Client: Which surface of my target, thioredoxin domain-containing protein 17 from Parasitengona, does this minibinder cover?

Target: MNEITVNSCSELNETLQQKKNEFRKIFILFTGSKDSEGNSWCPDCVKAEPVVKKTITKYSDQPSSLFVTAFVGARDVWKSAENAFRTSKDYRVRCVPTILKYGTSLRLEENQCADESLLEMLLEEE

Starting binder: GFKKLIKKVKKAAKKLKKRVGNSARLRRIKRYLRKQKRELKKLTKENGLGIDESDKADPEVRAKFDALYNPFAFILMLIEEYELQLKNQ

Here is the predicted structure of the unmutated complex.
């Protein structure tokens, strides 16, 4: 499957506008931003990262699928009630990590994003 | 509650089996649910609590109940989404 990284809600919106007709399935991971040394403030995001990478690789033969990684900001930016990912009516992100299937009610939250079986169920071809 | 959710998931999985048969996807869901139910039974026994009494547990044990509960909710939504897709074919 195809992968894109975005660093703001505005960039996510623009990316989805550009890509929505190119892909049958779009998944979005919302995760804590990393500092200049590559360190994450989000323990659950750190636990999820290797499992998500493994599962994306396992399902890499899906040319009609797009996986977007959206960095939601540093911890204090994320904790603001006015963070754009939280206030967006399309995403309504409550916690990180969150993986949603865009256009559906399906999402995995927090430690669920480190559960390989649930990730496989989310990402597998239907 | 948790008991009610488990009933909903079982009913949804049974309905899906009637419509699409015992597919590899459905077998994976069933295997996962059996594992989660075993862990839930173990957690209730270890703490002397009913499956819907997690609010009586201290925060650490309550978090373990939530970790078992949330996957059932996801699987219910997954089955319901698949049913909707079949209906719209």
């Amino acid at each position: 499957m195809n992968e894109i990284t975005v660093n703001s809600c505005s960039e996510l919106n623009e990316t989805l506008q550009q890509k929505k007709n190119e892909f049958r399935k779009i998944f979005i991971l919302f995760t804590g931003s990393k500092d200049s040394e590559g360190n994450s403030w989000c323990p659950d995001c750190v636990k999820a990262e290797p499992v998500v990478k493994k599962t994306i690789t396992k399902y890499s033969d899906q040319p009609s699928s797009l996986f977007v990684t959206a960095f939601v900001g540093a911890r204090d930016v994320w904790k603001s009630a006015e963070n754009a990912f939280r206030t967006s009516k399309d995403y309504r992100v409550r916690c990180v990590p969150t993986i949603l299937k865009y256009g559906t009610s399906l999402r995995l939250e927090e430690n669920q994003c480190a559960d390989e079986s649930l990730l496989e169920m989310l990402l597998e071809e239907e | 509650g948790f008991k009610k959710l488990i009933k909903k998931v079982k009913k949804a999985a049974k309905k899906l089996k009637k419509r699409v048969g015992n597919s590899a996807r459905l077998r994976r869901i069933k295997r996962y649910l059996r594992k989660q139910k075993r862990e839930l039974k173990k957690l209730t026994k270890e703490n002397g609590l009913g499956i819907d009494e997690s609010d009586k547990a201290d925060p650490e044990v309550r978090a373990k109940f939530d970790a078992l509960y949330n996957p059932f909710a996801f699987i219910l939504m997954l089955i319901e989404e698949y049913e909707l897709q079949l209906k719209n074919q």

Consultant: Its second and third helices cover the target's C-terminal region: hydrophobic Leu106, Leu108, Leu118, Met121 and Leu122, bordered by acidic residues. Residues numbered above 100 are the target's; the others mentioned are the binder's. All structures and changes in binding here are computed, not measured.

Client: What happens with Arg25 to Ile and Asn70 to His?

Consultant: The ranking is essentially unchanged, so the start remains the best design so far. In helix 2, Ile25 gives up arginine's salt bridge with Glu124 but packs against Met121 and Glu126. His70 preserves a backbone hydrogen bond to Gln112. That salt bridge seems dispensable here.

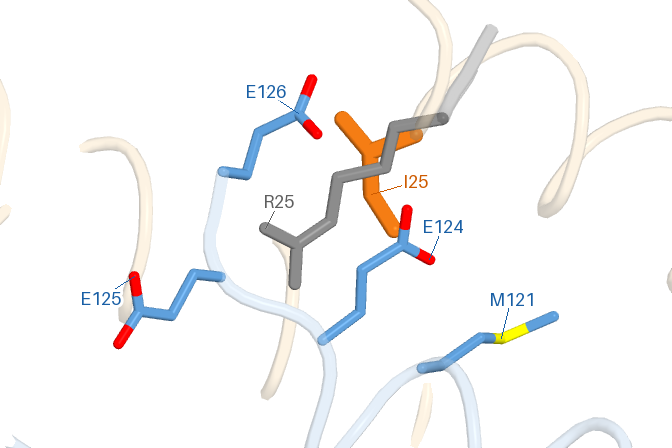
Arg25 to Ile near Met121 and Glu124, with the old side chain gray, the new one orange and target residues blue. Throughout, dashed lines are the polar contacts of just the one model drawn; the text goes by what most predictions agree on, which may be fewer bonds.

Client: And Phe74 to Tyr with Leu78 to Phe, in helix 3?

Consultant: This variant ranks worse. Tyr74 gains Leu106 but loses Leu122, while Phe78 still meets Leu106 and Met121. A hydroxyl among leucines or the added bulk could be responsible.

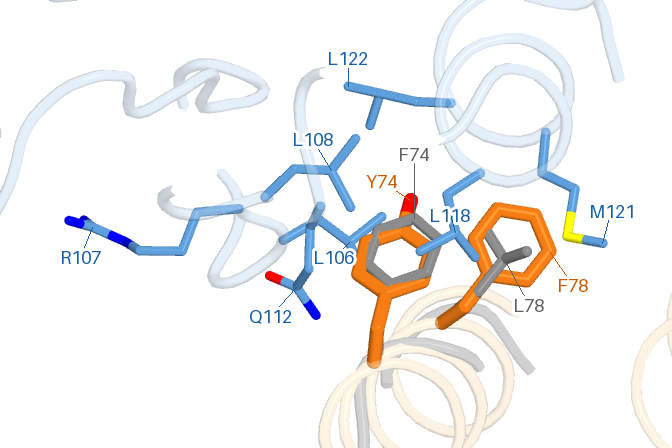
Phe74 to Tyr and Leu78 to Phe amid Leu106, Leu118, Met121 and Leu122.

Client: Tyr32 to Glu, plus Glu83 to Asp?

Consultant: The modelled interface deteriorates sharply. Tyr32 hydrogen-bonds to Asp115; glutamate instead puts a negative charge beside it, suggesting repulsion despite a new hydrogen bond to Ser117. Position 83 makes no lasting contact either way.

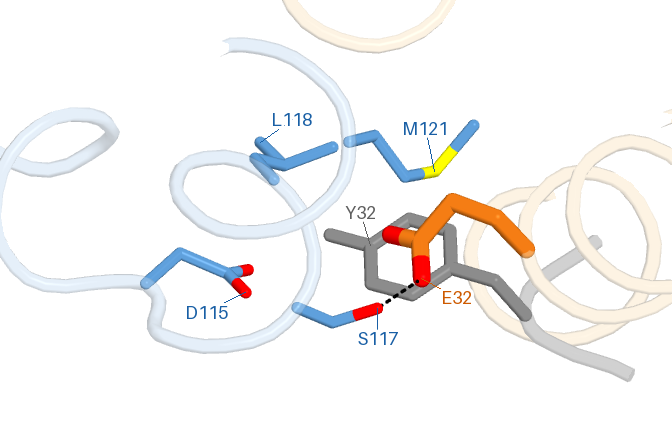
Tyr32 to Glu beside Asp115, Ser117 and Met121.

Client: How about Tyr32 to Pro and Leu78 to Gln?

Consultant: Predicted affinity decreases greatly. Pro32 loses tyrosine's contacts and may distort helix 2. Polar Gln78 leaves Leu106 and Met121 for a hydrogen bond to Glu125. The binder shifts, and Arg25 and Arg28 lose their salt bridges with Glu124.

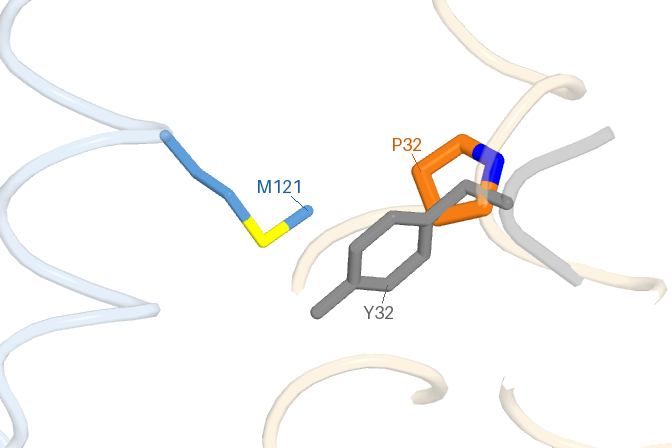
Tyr32 to Pro near Met121, with the old binder overlaid on the new pose.

Client: Suppose Phe74 to Tyr comes with Leu78 to Ile and Gln85 to Glu?

Consultant: That ranks lower. Ile78 retains leucine's partners and Glu85 gains salt bridges, including one to Lys101. Tyr74 hydrogen-bonds to Leu118's backbone but again loses Leu122, hinting that phenylalanine suits this patch better.

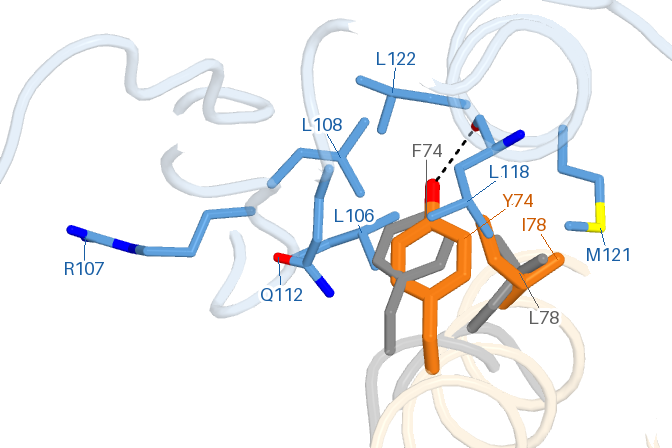
Phe74 to Tyr and Leu78 to Ile among Leu106, Leu118 and Leu122.

Client: What of Arg25 to Gly and Gln85 to Pro?

Consultant: The pair is predicted to be damaging. Gly25 loses arginine's contacts with Met121, Glu124 and Glu126, while Gln85 has little contact to lose. Both new residues may also weaken their helices.

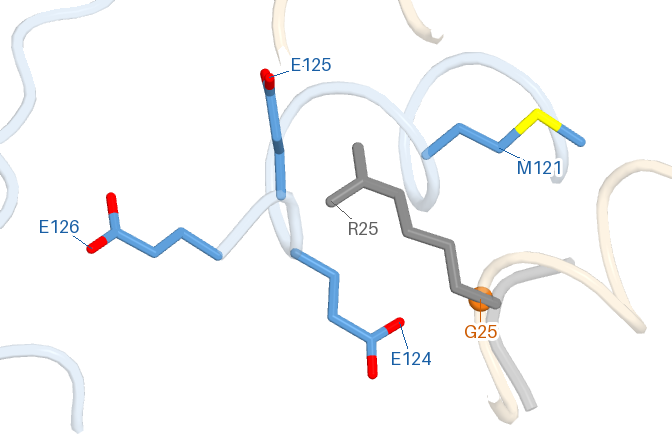
Arg25 to Gly opposite Met121, Glu124 and Glu126.

Client: Arg25 to Lys, Pro71 to Glu and Glu81 to Lys?

Consultant: This variant ranks far worse. Lys25 makes no stable contact, and Lys81 swaps Thr104 for Glu125. Glu71 keeps proline's contact with Leu118 but brings another acid near Asp115, a plausible contributor.

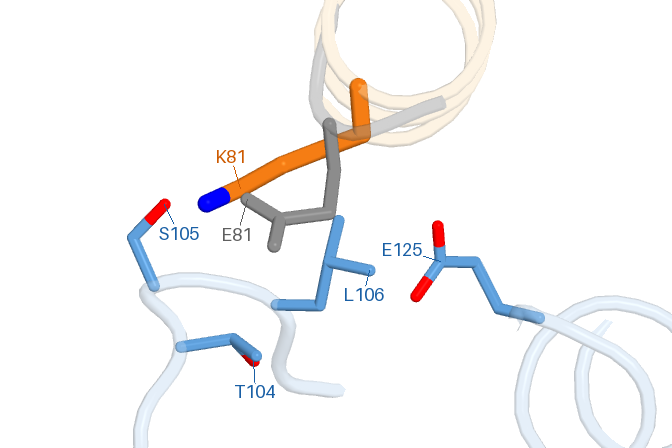
Glu81 to Lys near Thr104, Leu106 and Glu125.

Client: Tyr32 to Phe, Leu78 to Met and Gln85 to Glu?

Consultant: The modelled interface improves, making this the best design so far. Phe32 loses the Asp115 hydrogen bond, Met78 loses Leu106, and both stay against Met121; Glu85 only grazes Thr104. The binder shifts, letting Arg28 hydrogen-bond to the backbones of Met121 and Glu124. That repositioning may explain the gain, but no single replacement can be credited.

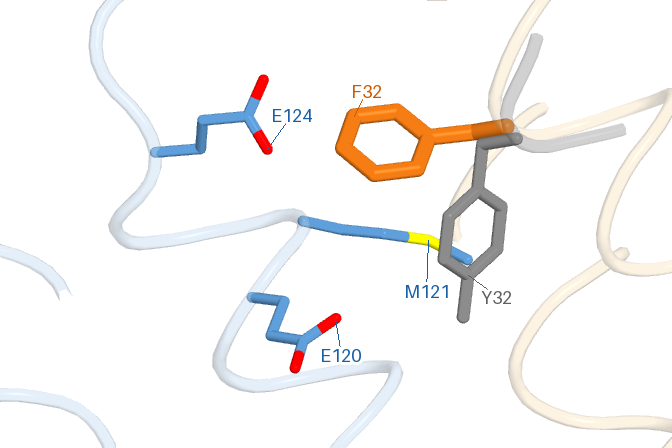
Tyr32 to Phe near Met121 and Glu124, with the old binder overlaid on the new pose.

Client: From there, Lys35 to Ile and Glu85 to Pro?

Consultant: The ranking falls steeply, and no binding position is predicted with confidence. Isoleucine cannot form Lys35's salt bridge with Glu120, and proline may disturb helix 3.

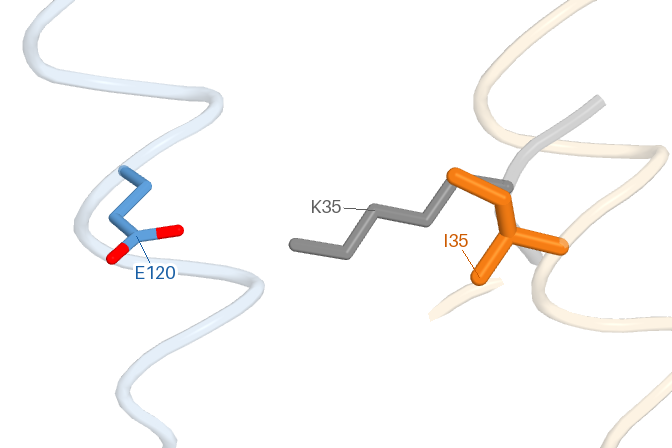
Lys35 to Ile beside Glu120.

Client: Arg28 to Tyr, Arg31 to Glu and Glu81 to Ala?

Consultant: These are predicted to be very damaging, again leaving the binder's placement uncertain. They remove two arginines that pair with Glu124, along with the glutamate that hydrogen-bonds to Ser105. Losing so many polar anchors probably matters.

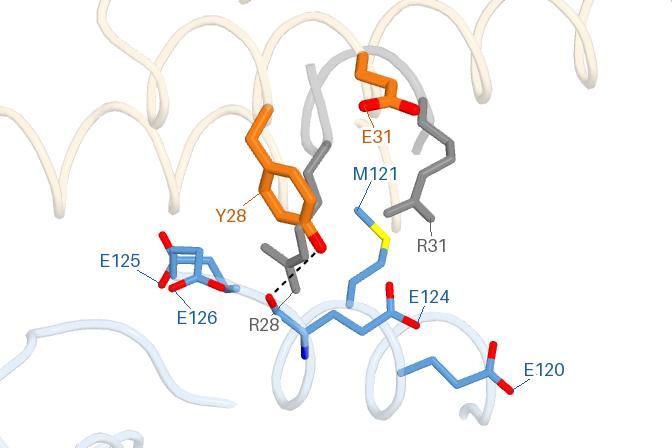
Arg28 to Tyr and Arg31 to Glu near Glu120 and Glu124.

Client: What about Gln36 to Ile, Ala67 to Val and Pro71 to Leu?

Consultant: Predicted affinity decreases substantially. The binder sits differently: Leu71 meets Leu106 and Met121 instead of Leu118, Val67 reaches Leu108, and Ile36 keeps little of glutamine's contact with Met121. The added hydrophobicity apparently favors a poorer arrangement.

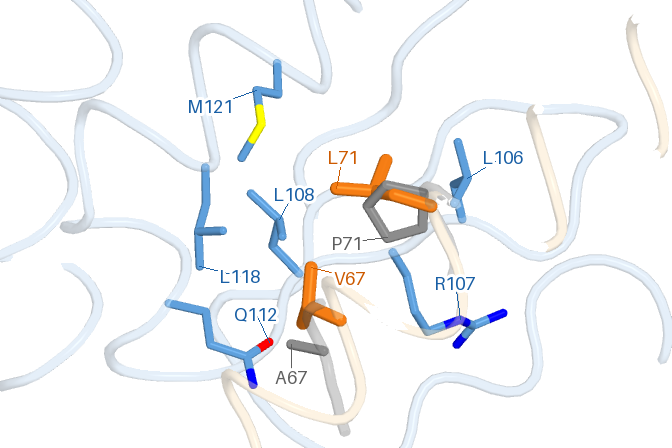
Pro71 to Leu and Ala67 to Val near Leu106, Leu108 and Met121, with the old binder overlaid on the new pose.

Client: Met77 to Ile with Met78 to Trp?

Consultant: This ranks much lower. Ile77 stays against Leu106, while Trp78 trades packing on Met121 for Leu106 and a hydrogen bond to Met121's backbone. The binder moves and Arg28 loses its hydrogen bonds to the target backbone, perhaps because tryptophan is too bulky.

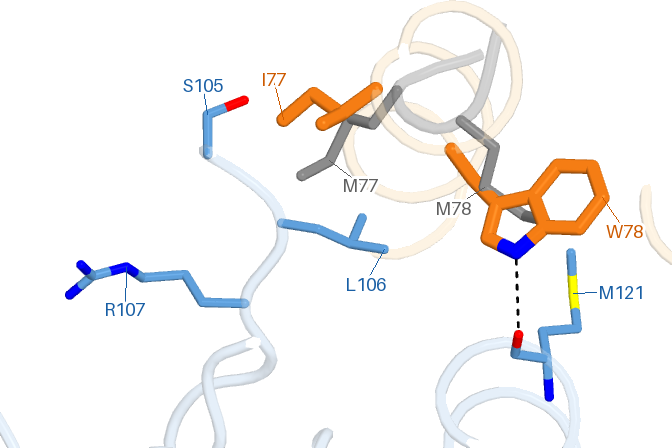
Met78 to Trp and Met77 to Ile beside Leu106 and Met121.

Client: Phe32 back to Tyr, with Ala67 to Lys?

Consultant: The modelled interface deteriorates markedly. Tyr32 recovers its original contacts, including Asp115, and Lys67 reaches Asn111, but the binder shifts and Arg28 again loses those hydrogen bonds. Either replacement could drive the movement.

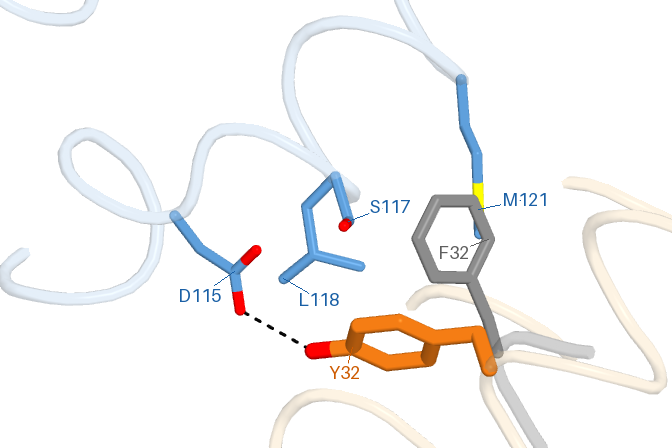
Phe32 to Tyr near Asp115 and Met121, with the old binder overlaid on the new pose.

Client: Arg28 to Glu, Asn70 to Asp and Met77 to Leu?

Consultant: The variant ranks far worse. Position 28 goes from pairing with Glu124 to facing it with the same charge, the likeliest cause. Asp70 hydrogen-bonds to Gln112, and Leu77 loosens the contact with Leu106.

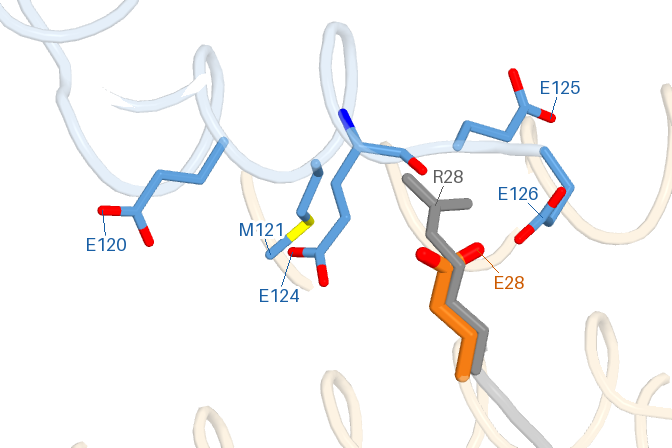
Arg28 to Glu opposite Glu120 and Glu124.

Client: Pro71 to Arg and Glu80 to Gln?

Consultant: Predicted affinity increases greatly, and this becomes the best design so far. Where proline touches only Leu118, Arg71 forms a salt bridge with Asp115 and lies along Ser117, Leu118 and Met121, suiting both the acid and its hydrophobic surroundings. Arg25 also pairs with Glu125, although Arg28 loses its backbone bonds. Position 80 has no lasting contact, so Arg71 probably drives the gain, though it is not tested alone.

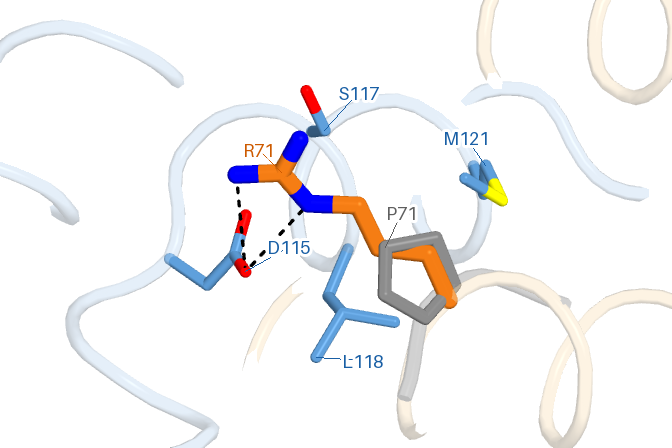
Pro71 to Arg beside Asp115, Ser117, Leu118 and Met121.

Client: On that design, Phe32 to Tyr and Gln36 to Tyr?

Consultant: They are predicted to be tolerated, with no clear gain, and are not kept. Both positions still contact Met121, while Tyr32 hydrogen-bonds to Glu124 and Tyr36 to Ser117. Tyrosine at 32 therefore seems acceptable in some settings.

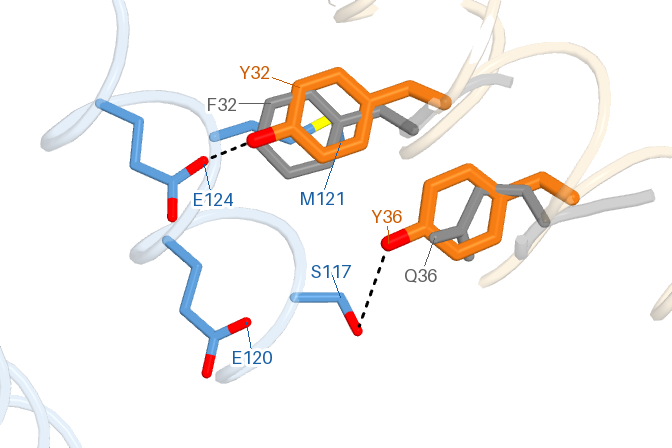
Phe32 to Tyr and Gln36 to Tyr near Ser117, Met121 and Glu124.

Client: Lys56 to Glu and Met77 to Gln?

Consultant: The ranking hardly moves, so neither is carried forward. Position 56 lies in a loop without stable target contact, and either side chain at 77 merely brushes Leu106.

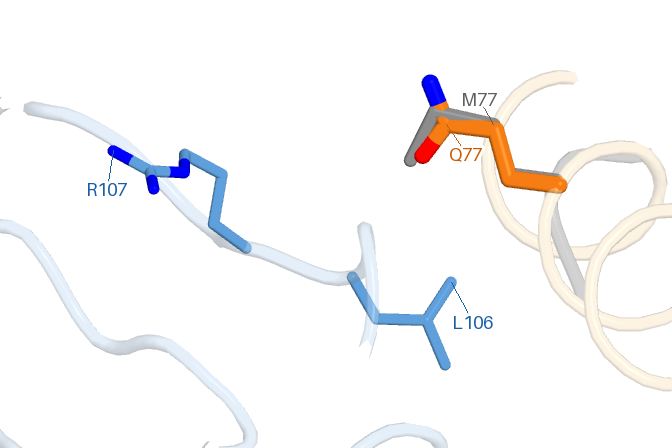
Met77 to Gln near Leu106 and Arg107.

Client: Which design comes out best overall?

Consultant: The one carrying Phe32, Arg71, Met78, Gln80 and Glu85. It ranks far better than the start, with a confidently predicted interface.

Final binder: GFKKLIKKVKKAAKKLKKRVGNSARLRRIKRFLRKQKRELKKLTKENGLGIDESDKADPEVRAKFDALYNRFAFILMMIQEYELELKNQ

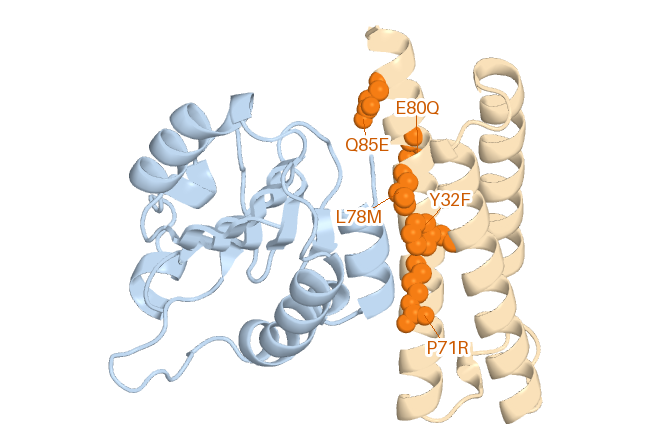
The final complex, with the target pale blue, the binder pale orange and side chains that differ from the start as orange spheres.

Client: So what does this target want from a binder?

Consultant: The predictions favor a hydrophobic center with positive charges around it. Phe74 covers the target's leucines and Met121, which is also contacted by aromatic Phe32, Gln36, Ile75 and flexible Met78. Arg71 supplies a long, positive side chain for Asp115, Arg25 pairs with Glu125, and Glu81 hydrogen-bonds to Ser105. Basic residues at 28, 31 and 35 look worth keeping near the acidic edge, although they are absent from the final design's main contacts.

The predictions disfavor acids at 28, 32 and 71, tyrosine at 74, large aromatics at 78, and new prolines or glycines in the helices. Since replacements come in groups, each of these preferences is an inference.